The target is an SRPBCC family protein from a Chloroflexota bacterium, and the sequence used here may be just one domain of it. Its binding site is a largely hydrophobic helical surface with arginines at one end, bordered by strands and loops.

Target sequence: MRIHALRPLVVDIAAPQALVFEMASATTGTLPGSPPHSAELLERDGDDLIVRYRTPAFVTELVLVERVRLYPPDRIEYEVLDGPLDHVQEFLFFEAVDPHHTRVRYEGVVGSGRALVGTLIARWIAVPAYDRFMRRQLAALKVAAEARAIRTRRFRRPDAA

Starting binder, an 81-residue miniprotein: NNSPLLEIEITLFKLKDGTIKLDLTVTALSEEAKEFQENMEKFQEGLKADGDGKLTEKEVKAVMQFVSLYAELMQLDAENQ

A model of the two together, with the target as the first chain:
């Protein structure tokens, strides 16, 4: 099986780590600026989820069934169980740079069990498509999380002391 | 006018053995679509070097899904600026 790296991405978000994690783990396909898609929860066992994602694209639709493992507040792991490629694993990492700034890092791999043709599809078509999709997803997360962080600061509770 | 980013021609021909011959021609009409055109040319060159250019039905599905997604995302990027 041949493994191809997805393009790593890094986004710096002016929002607390817990807020950014909560939005990333709870929000799929509903953030303004996200590529259109939908998610259907198939199974849940605590922080271990099976999710079906549907992403429309012209006259066709990309359908993935994924295992999603949540490790709050700092990591989400995705593994494709069913889809057009043989192997896809993706990771989101969340690092608190300080209490109001989070660095989000995206990494992943795609694998092909077929020799030449699978490699060509992964390298020339799928990896670039994942890159554009994830750039838009992370940009949408940044916008939404920063906006929510500003509202949270505006409604700070008085000190009980 | 709202100039198109690219033109795509896709021809699928189903063979007796159940495999599919794919002919894909992409013409970039904007700078943003040039990488896509180059990637599709490399893909086609690789298929030709394999000696028959034939794909399984699953492989055609993967190509159509990811090509369509890539093109859709390029259009969304252009609409957002």
């Amino acid at each position: 099986m041949r493994i191809h790296a997805l393009r790593p991405l890094v986004v710096d978000i002016a929002a607390p780590q817990a807020l950014v994690f909560e939005m990333a783990s709870a929000t799929t396909g509903t953030l303004p600026g996200s590529p259109p898609h939908s998610a259907e929860l198939l199974e849940r066992d605590g922080d271990d989820l099976i999710v079906r994602y549907r992403t429309p694209a012209f006259v066709t639709e990309l359908v993935l069934v994924e295992r999603v493992r949540l490790y709050p507040p700092d990591r989400i792991e995705y593994e494709v169980l069913d889809g057009p490629l043989d192997h896809v694993q993706e990771f989101l990492f969340f690092e608190a740079v300080d209490p109001h700034h989070t660095r989000v890092r995206y990494e992943g791999v795609v694998g092909s069990g077929r020799a030449l043709v699978g490699t060509l599809i992964a390298r020339w078509i799928a990896v670039p498509a994942y890159d554009r999709f994830m750039r838009r997803q992370l940009a949408a997360l940044k916008v939404a999380a920063e906006a929510r962080a500003i509202r949270t600061r505006r409604f700070r509770r008085p000190d009980a002391a | 006018n709202n100039s198109p980013l690219l033109e795509i021609e896709i021809t699928l021909f189903k063979l007796k053995d159940g495999t599919i011959k794919l002919d894909l021609t992409v013409t970039a009409l904007s700078e943003e679509a040039k990488e896509f055109q180059e990637n599709m040319e490399k893909f086609q060159e690789g298929l030709k070097a394999d000696g028959d250019g034939k794909l399984t039905e699953k492989e055609v599905k993967a190509v159509m899904q990811f090509v369509s997604l890539y093109a859709e995302l390029m259009q969304l990027d252009a609409e957002n600026q």

All structures and binding outcomes here are computed predictions, and none has been measured.

The binder uses two helices. Phe43, on the first, rests against target Leu120, Ile121, Trp124 and Ile125. On the second, Phe66 sits among hydrophobic side chains, and Asp77 pairs with target Arg132 and Arg136. Each mutant is made from and compared with the baseline, the best design so far.

The first mutant combines Glu32→Asp, Tyr70→Phe, Glu72→Ile and Leu76→Ser, and is predicted to bind more weakly. Asp32 gains a salt bridge to target Arg132, Ile72 meets target Ala57 and Phe58, and Ser76 replaces packing against target Arg136 with a hydrogen bond. Phe70 keeps the tyrosine's partners. These contacts do not explain the decline.

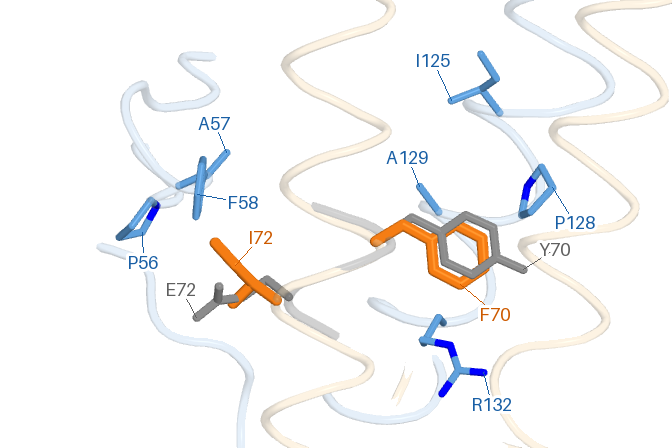
Tyr70→Phe and Glu72→Ile near target Ala57, Phe58, Pro128 and Arg132, with old side chains gray, new ones orange and target residues blue. Here and below, any dashes link polar atoms that lie close in one sampled model; the description keeps to bonds found in a majority of the models.

Leu47→Phe with Leu69→Met is expected to hurt. In the first helix, residue 47 shifts from target Leu120 to Val117, and the binder's Glu59 loses its salt bridge to target Arg114. Met69 fits more closely than leucine against target Thr55, Leu62, Ala129 and Phe133, so added contact alone is evidently not enough.

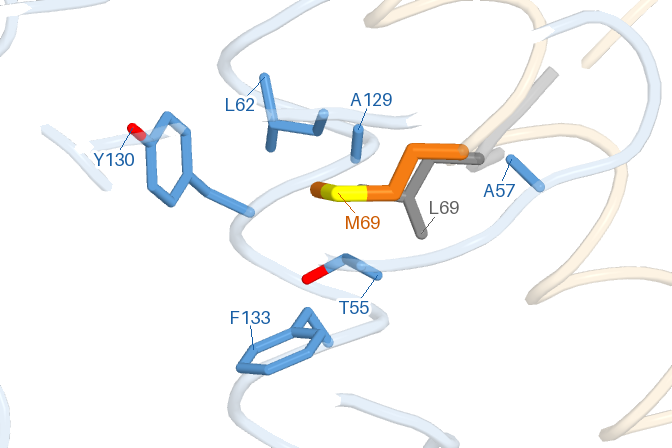
Leu69→Met beside target Thr55, Leu62, Ala129 and Phe133.

Lys58→Arg and Glu59→Leu, early in the second helix, are together predicted to be neutral. Arginine preserves the salt bridge to target Asp86. Leu59 still touches target Val117 but gives up Ile121 and the bridge to Arg114, which suggests that this charge pair is dispensable.

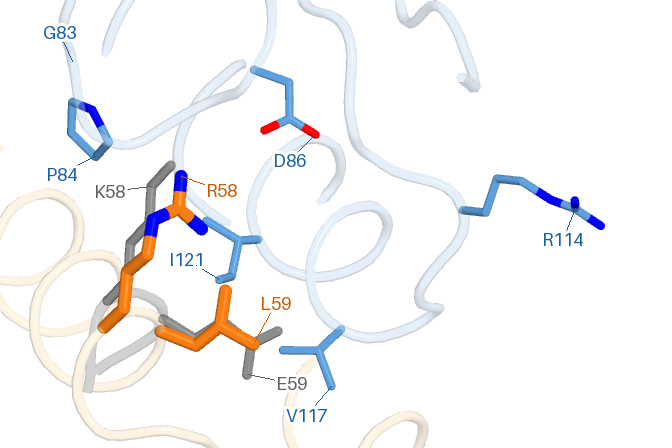
Glu59→Leu and Lys58→Arg near target Asp86, Arg114 and Val117.

Pairing Glu32→Lys with Phe43→Ala is predicted to be deleterious. Residue 32 loses only a marginal contact with target Arg132. Alanine, however, reaches just Ile125 in the target patch that the phenyl ring covered, making lost hydrophobic burial the likelier cause.

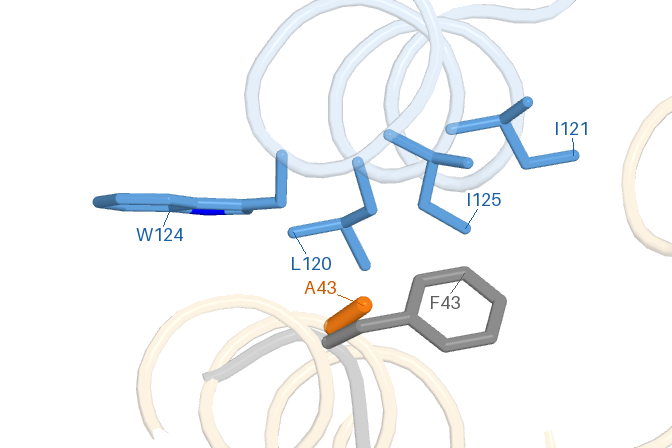
Phe43→Ala against target Leu120, Ile121, Trp124 and Ile125.

A mutant carrying Glu32→Asp, Asn39→Gly, Leu55→Asp and Ser68→Arg is predicted to bind far more weakly. Gly39 nearly loses target Trp124, the loop residue Asp55 leaves target Val117, and Arg68 moves from target Ala57 to Phe58. Glycine can destabilize a helix, and aspartate suits a hydrophobic neighbor poorly. Both may outweigh Asp32's new salt bridge to target Arg132.

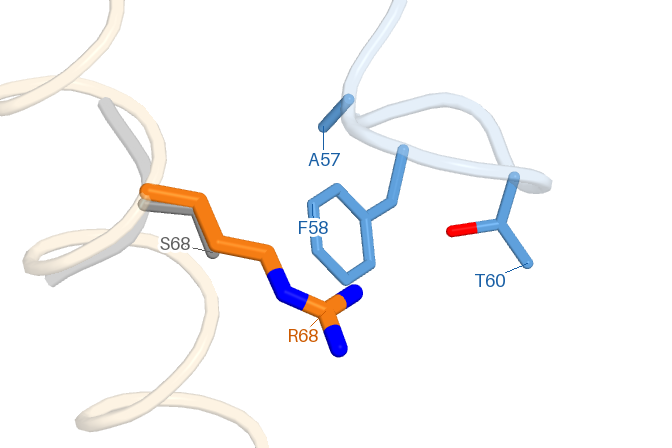
Ser68→Arg beside target Ala57, Phe58 and Thr60.

Phe43→Met plus Gly46→Phe is expected to hurt badly. Methionine keeps most of the ring's contacts but loses target Ile121, while Phe46 presses against target Leu120 and Trp124. A bulky group where glycine had no side chain may shift the helices, and an aromatic ring one turn along apparently cannot replace Phe43.

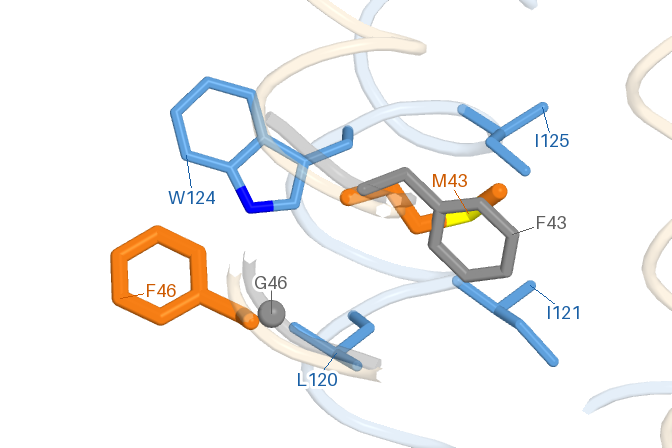
Phe43→Met and Gly46→Phe against target Leu120, Ile121, Trp124 and Ile125.

With Ala62→Glu and Glu72→Ile, weaker binding is predicted. Ile72 gains target Ala57, but Glu62 only grazes target Pro84, where alanine sat snugly. The binder's Val63 also loses target Ile125. A carboxylate is probably a poor match for the nonpolar surroundings of position 62.

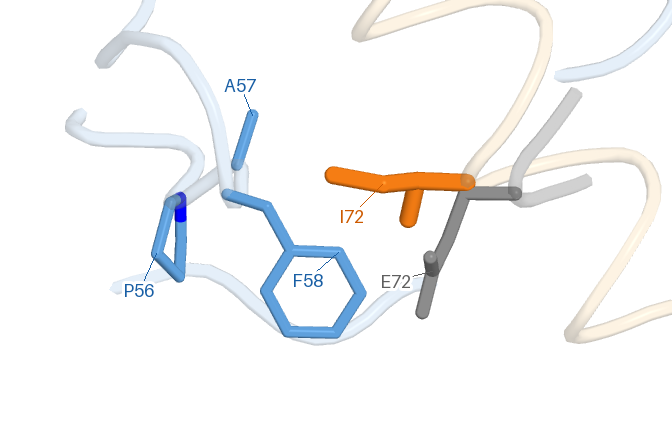
Glu72→Ile near target Pro56, Ala57 and Phe58.

Asp50→Glu and Ala62→Val leave predicted binding about the same. Glu50 stays against target Leu116, and Val62 against target Pro84. Each edit keeps the residue's chemical character, and there seems to be room for the extra bulk.

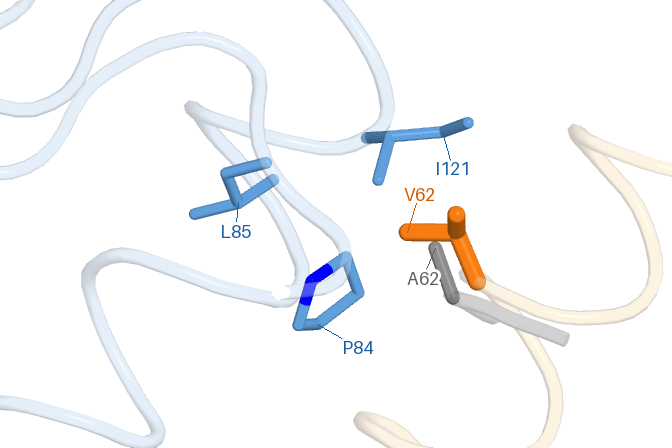
Ala62→Val near target Pro84, Leu85 and Ile121.

Phe66→Leu with Glu72→Gln is predicted to be beneficial. Leucine retains target Pro84 and Leu85 while giving up Leu62, Ile125, Ala126 and Tyr130. Where glutamate only brushed target Phe58, Gln72 lies against Ala57 and Phe58 and hydrogen-bonds to the Pro56 backbone. Its amide can donate a hydrogen bond, unlike a carboxylate or isoleucine. This may explain the gain, although neither edit is tested alone. Both enter the new baseline.

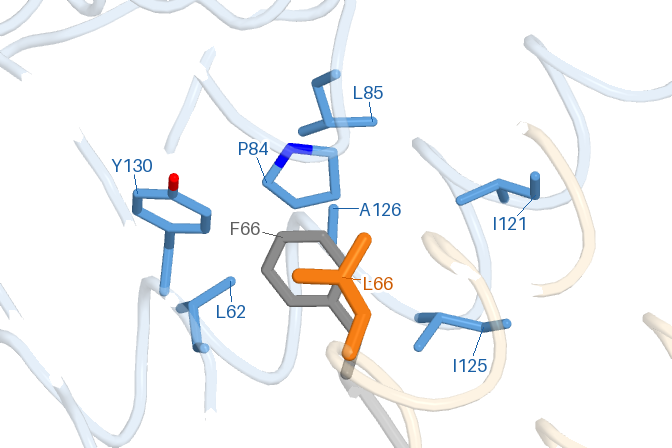
Phe66→Leu among target Leu62, Pro84, Leu85, Ile125 and Tyr130.

Leu69→Val and Asn80→Trp are predicted to make little difference. Valine settles against target Thr55 and Leu62, which leucine touched lightly. Near the binder's C terminus, Trp80 loses asparagine's faint contact with target Arg136 and finds no lasting partner.

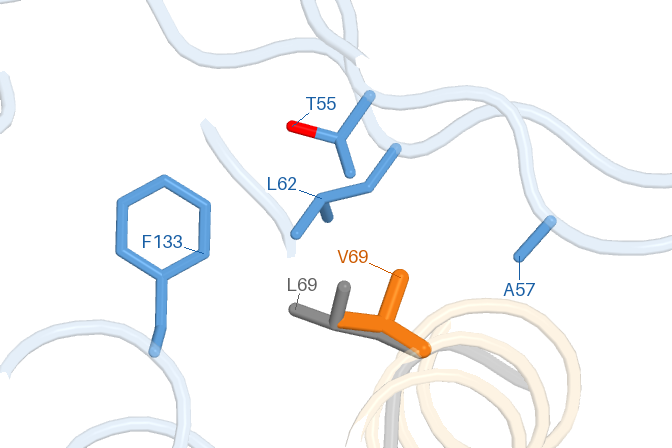
Leu69→Val beside target Thr55, Ala57, Leu62 and Phe133.

The mutant with Lys42→Gln and Leu47→Val is expected to be neutral. Glutamine lies against target Trp124 as lysine did, so that contact probably needs no positive charge. Residue 47 only skims target Leu120 before and after.

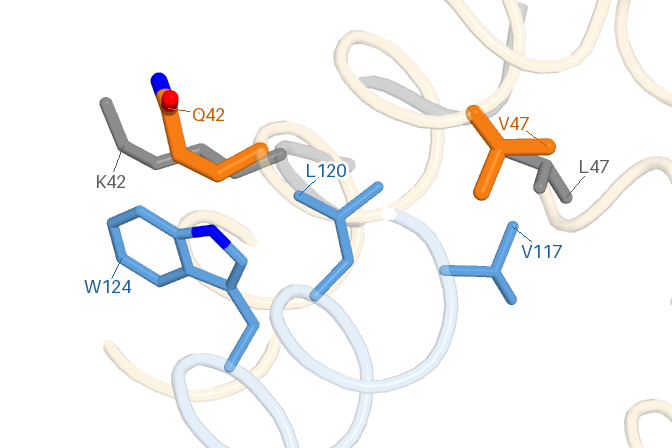
Lys42→Gln and Leu47→Val near target Val117, Leu120 and Trp124.

Leu66→Ala, Leu69→Ile, Tyr70→Gln and Ala71→Leu together are predicted to weaken binding. Ala66 no longer reaches target Pro84 and Leu85. Gln70 hydrogen-bonds to the backbone of target Ile125 but loses Arg132. Ile69 gains firmer contact with target Thr55 and Leu62, as Leu71 does with target Phe58, yet this seems not to repay the loss of two large central side chains.

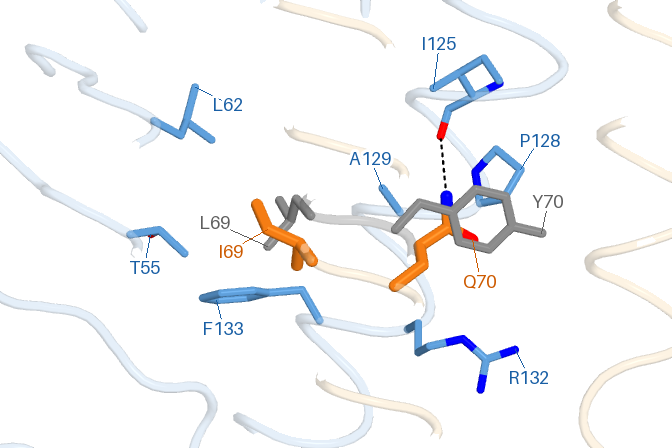
Tyr70→Gln and Leu69→Ile near target Thr55, Leu62, Ile125, Pro128 and Arg132.

For Leu47→Met with Ala62→Val, the prediction is essentially unchanged. Methionine lies more firmly against target Val117 and Leu120, and valine adds target Ile121. The binder's Leu66 loses target Pro84, however, so gains and losses may cancel.

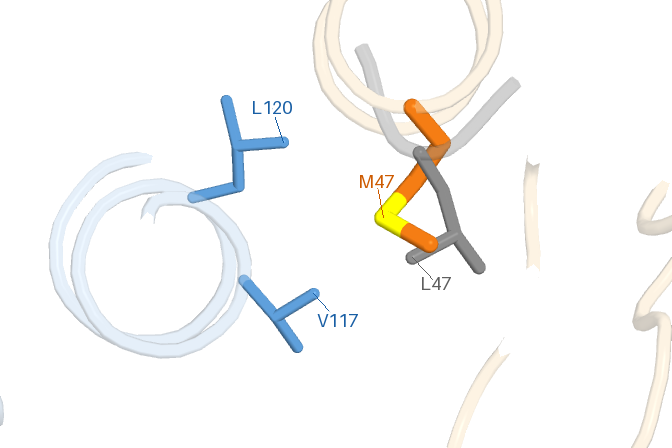
Leu47→Met against target Val117 and Leu120.

Combining Asp50→Gln, Val63→Pro, Leu69→Ala and Tyr70→Phe is predicted to be deleterious. Gln50 adds target Val117, and Ala69 touches target Leu62 and Phe133, but Phe70 loses target Ile125. Pro63 keeps target Ile121, yet proline lacks the backbone NH that a helix needs. Distortion of the second helix could explain why Gln72 loses its hydrogen bond to target Pro56.

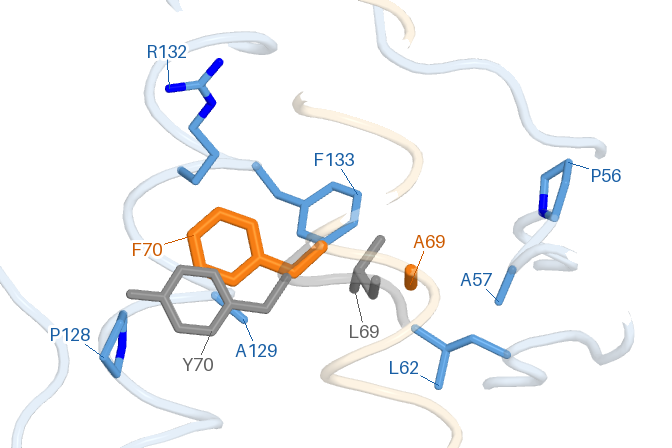
Tyr70→Phe and Leu69→Ala near target Leu62, Pro128, Arg132 and Phe133.

Lys42→Glu, Ala62→Arg, Gln75→Glu and Asp77→Trp are expected to hurt as a set. Positions 42 and 75 keep their contacts with target Trp124 and Phe58, respectively. Arg62 hydrogen-bonds to the backbone of target Pro84 and takes over from Lys58 in pairing with target Asp86. Trp77 forfeits the salt bridges to target Arg132 and Arg136, the most plausible source of the decline.

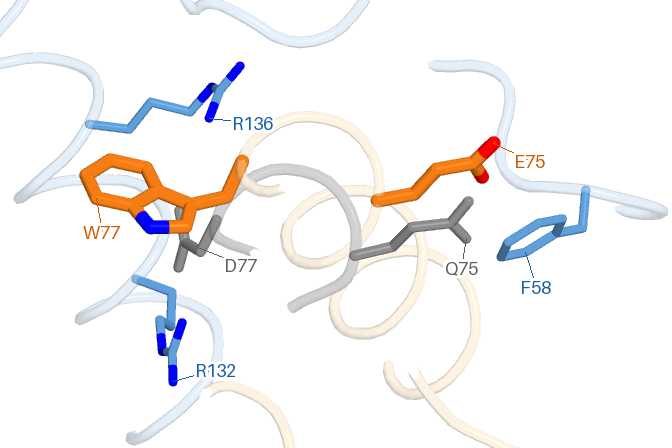
Asp77→Trp and Gln75→Glu near target Phe58, Arg132 and Arg136.

A mutant with Glu7→Lys, Met74→Val, Gln75→Val and Asn80→Asp is predicted to bind more tightly. Lys7, in a binder strand, makes no stable target contact. Val74 keeps methionine's contact with target Arg132, and residue 75 still only grazes target Phe58. The clearest gain is Asp80, which turns a glancing contact with target Arg136 into a salt bridge. Added negative charge beside the arginines probably helps, though it is not tested separately. All four edits are kept.

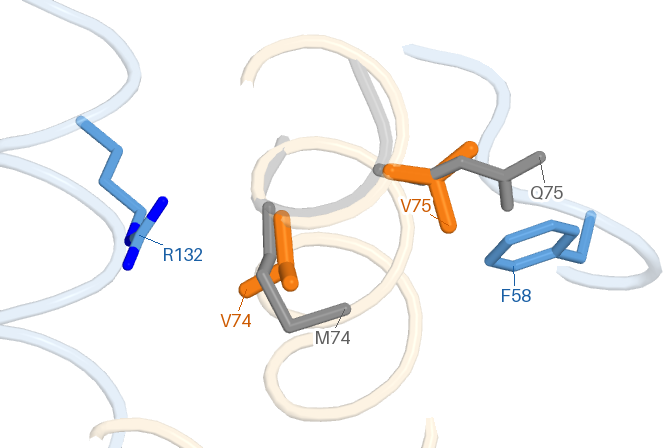
Met74→Val and Gln75→Val near target Phe58 and Arg132.

This mutant is the best design overall. It carries Glu7→Lys, Phe66→Leu, Glu72→Gln, Met74→Val, Gln75→Val and Asn80→Asp, has a confidently modelled interface, and is predicted to bind far more tightly than the starting design.

Final sequence: NNSPLLKIEITLFKLKDGTIKLDLTVTALSEEAKEFQENMEKFQEGLKADGDGKLTEKEVKAVMQLVSLYAQLVVLDAEDQ

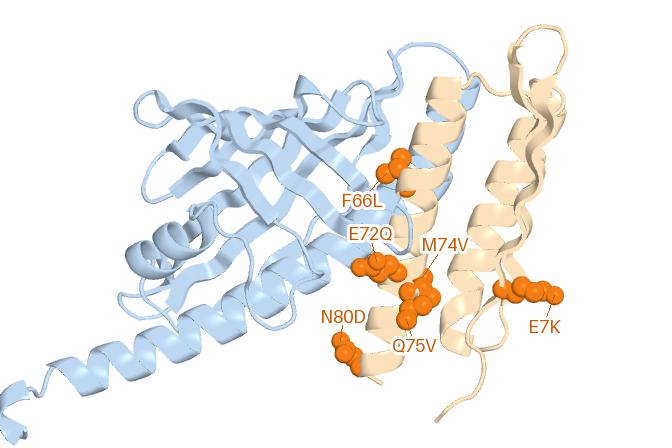
The final complex, with the target pale blue, the binder pale orange and side chains that differ from the start as orange spheres.

Although every mutant combines edits, the predictions favor a consistent pattern: a hydrophobic center with well-placed polar groups around it. The binder's center has Phe43 over target Leu120, Ile121, Trp124 and Ile125, Leu66 against target Pro84 and Leu85, and Tyr70 along target Pro128, Ala129 and Arg132. Around it, the predictions favor a hydrogen-bond donor at 72, Gln, for the target backbone near Pro56, and aspartates at 77 and 80 for the target's arginines. A small nonpolar residue suits position 62, while positions 42, 47 and 50 tolerate modest changes. The binder's salt bridges from 58 and 59 appear optional.

The predictions disfavor mutants that replace Phe43, Tyr70 or Asp77, shrink residue 66 to alanine, put charge at 55 or 62, add an aromatic ring at 46 or 47, or introduce glycine or proline into the binding helices.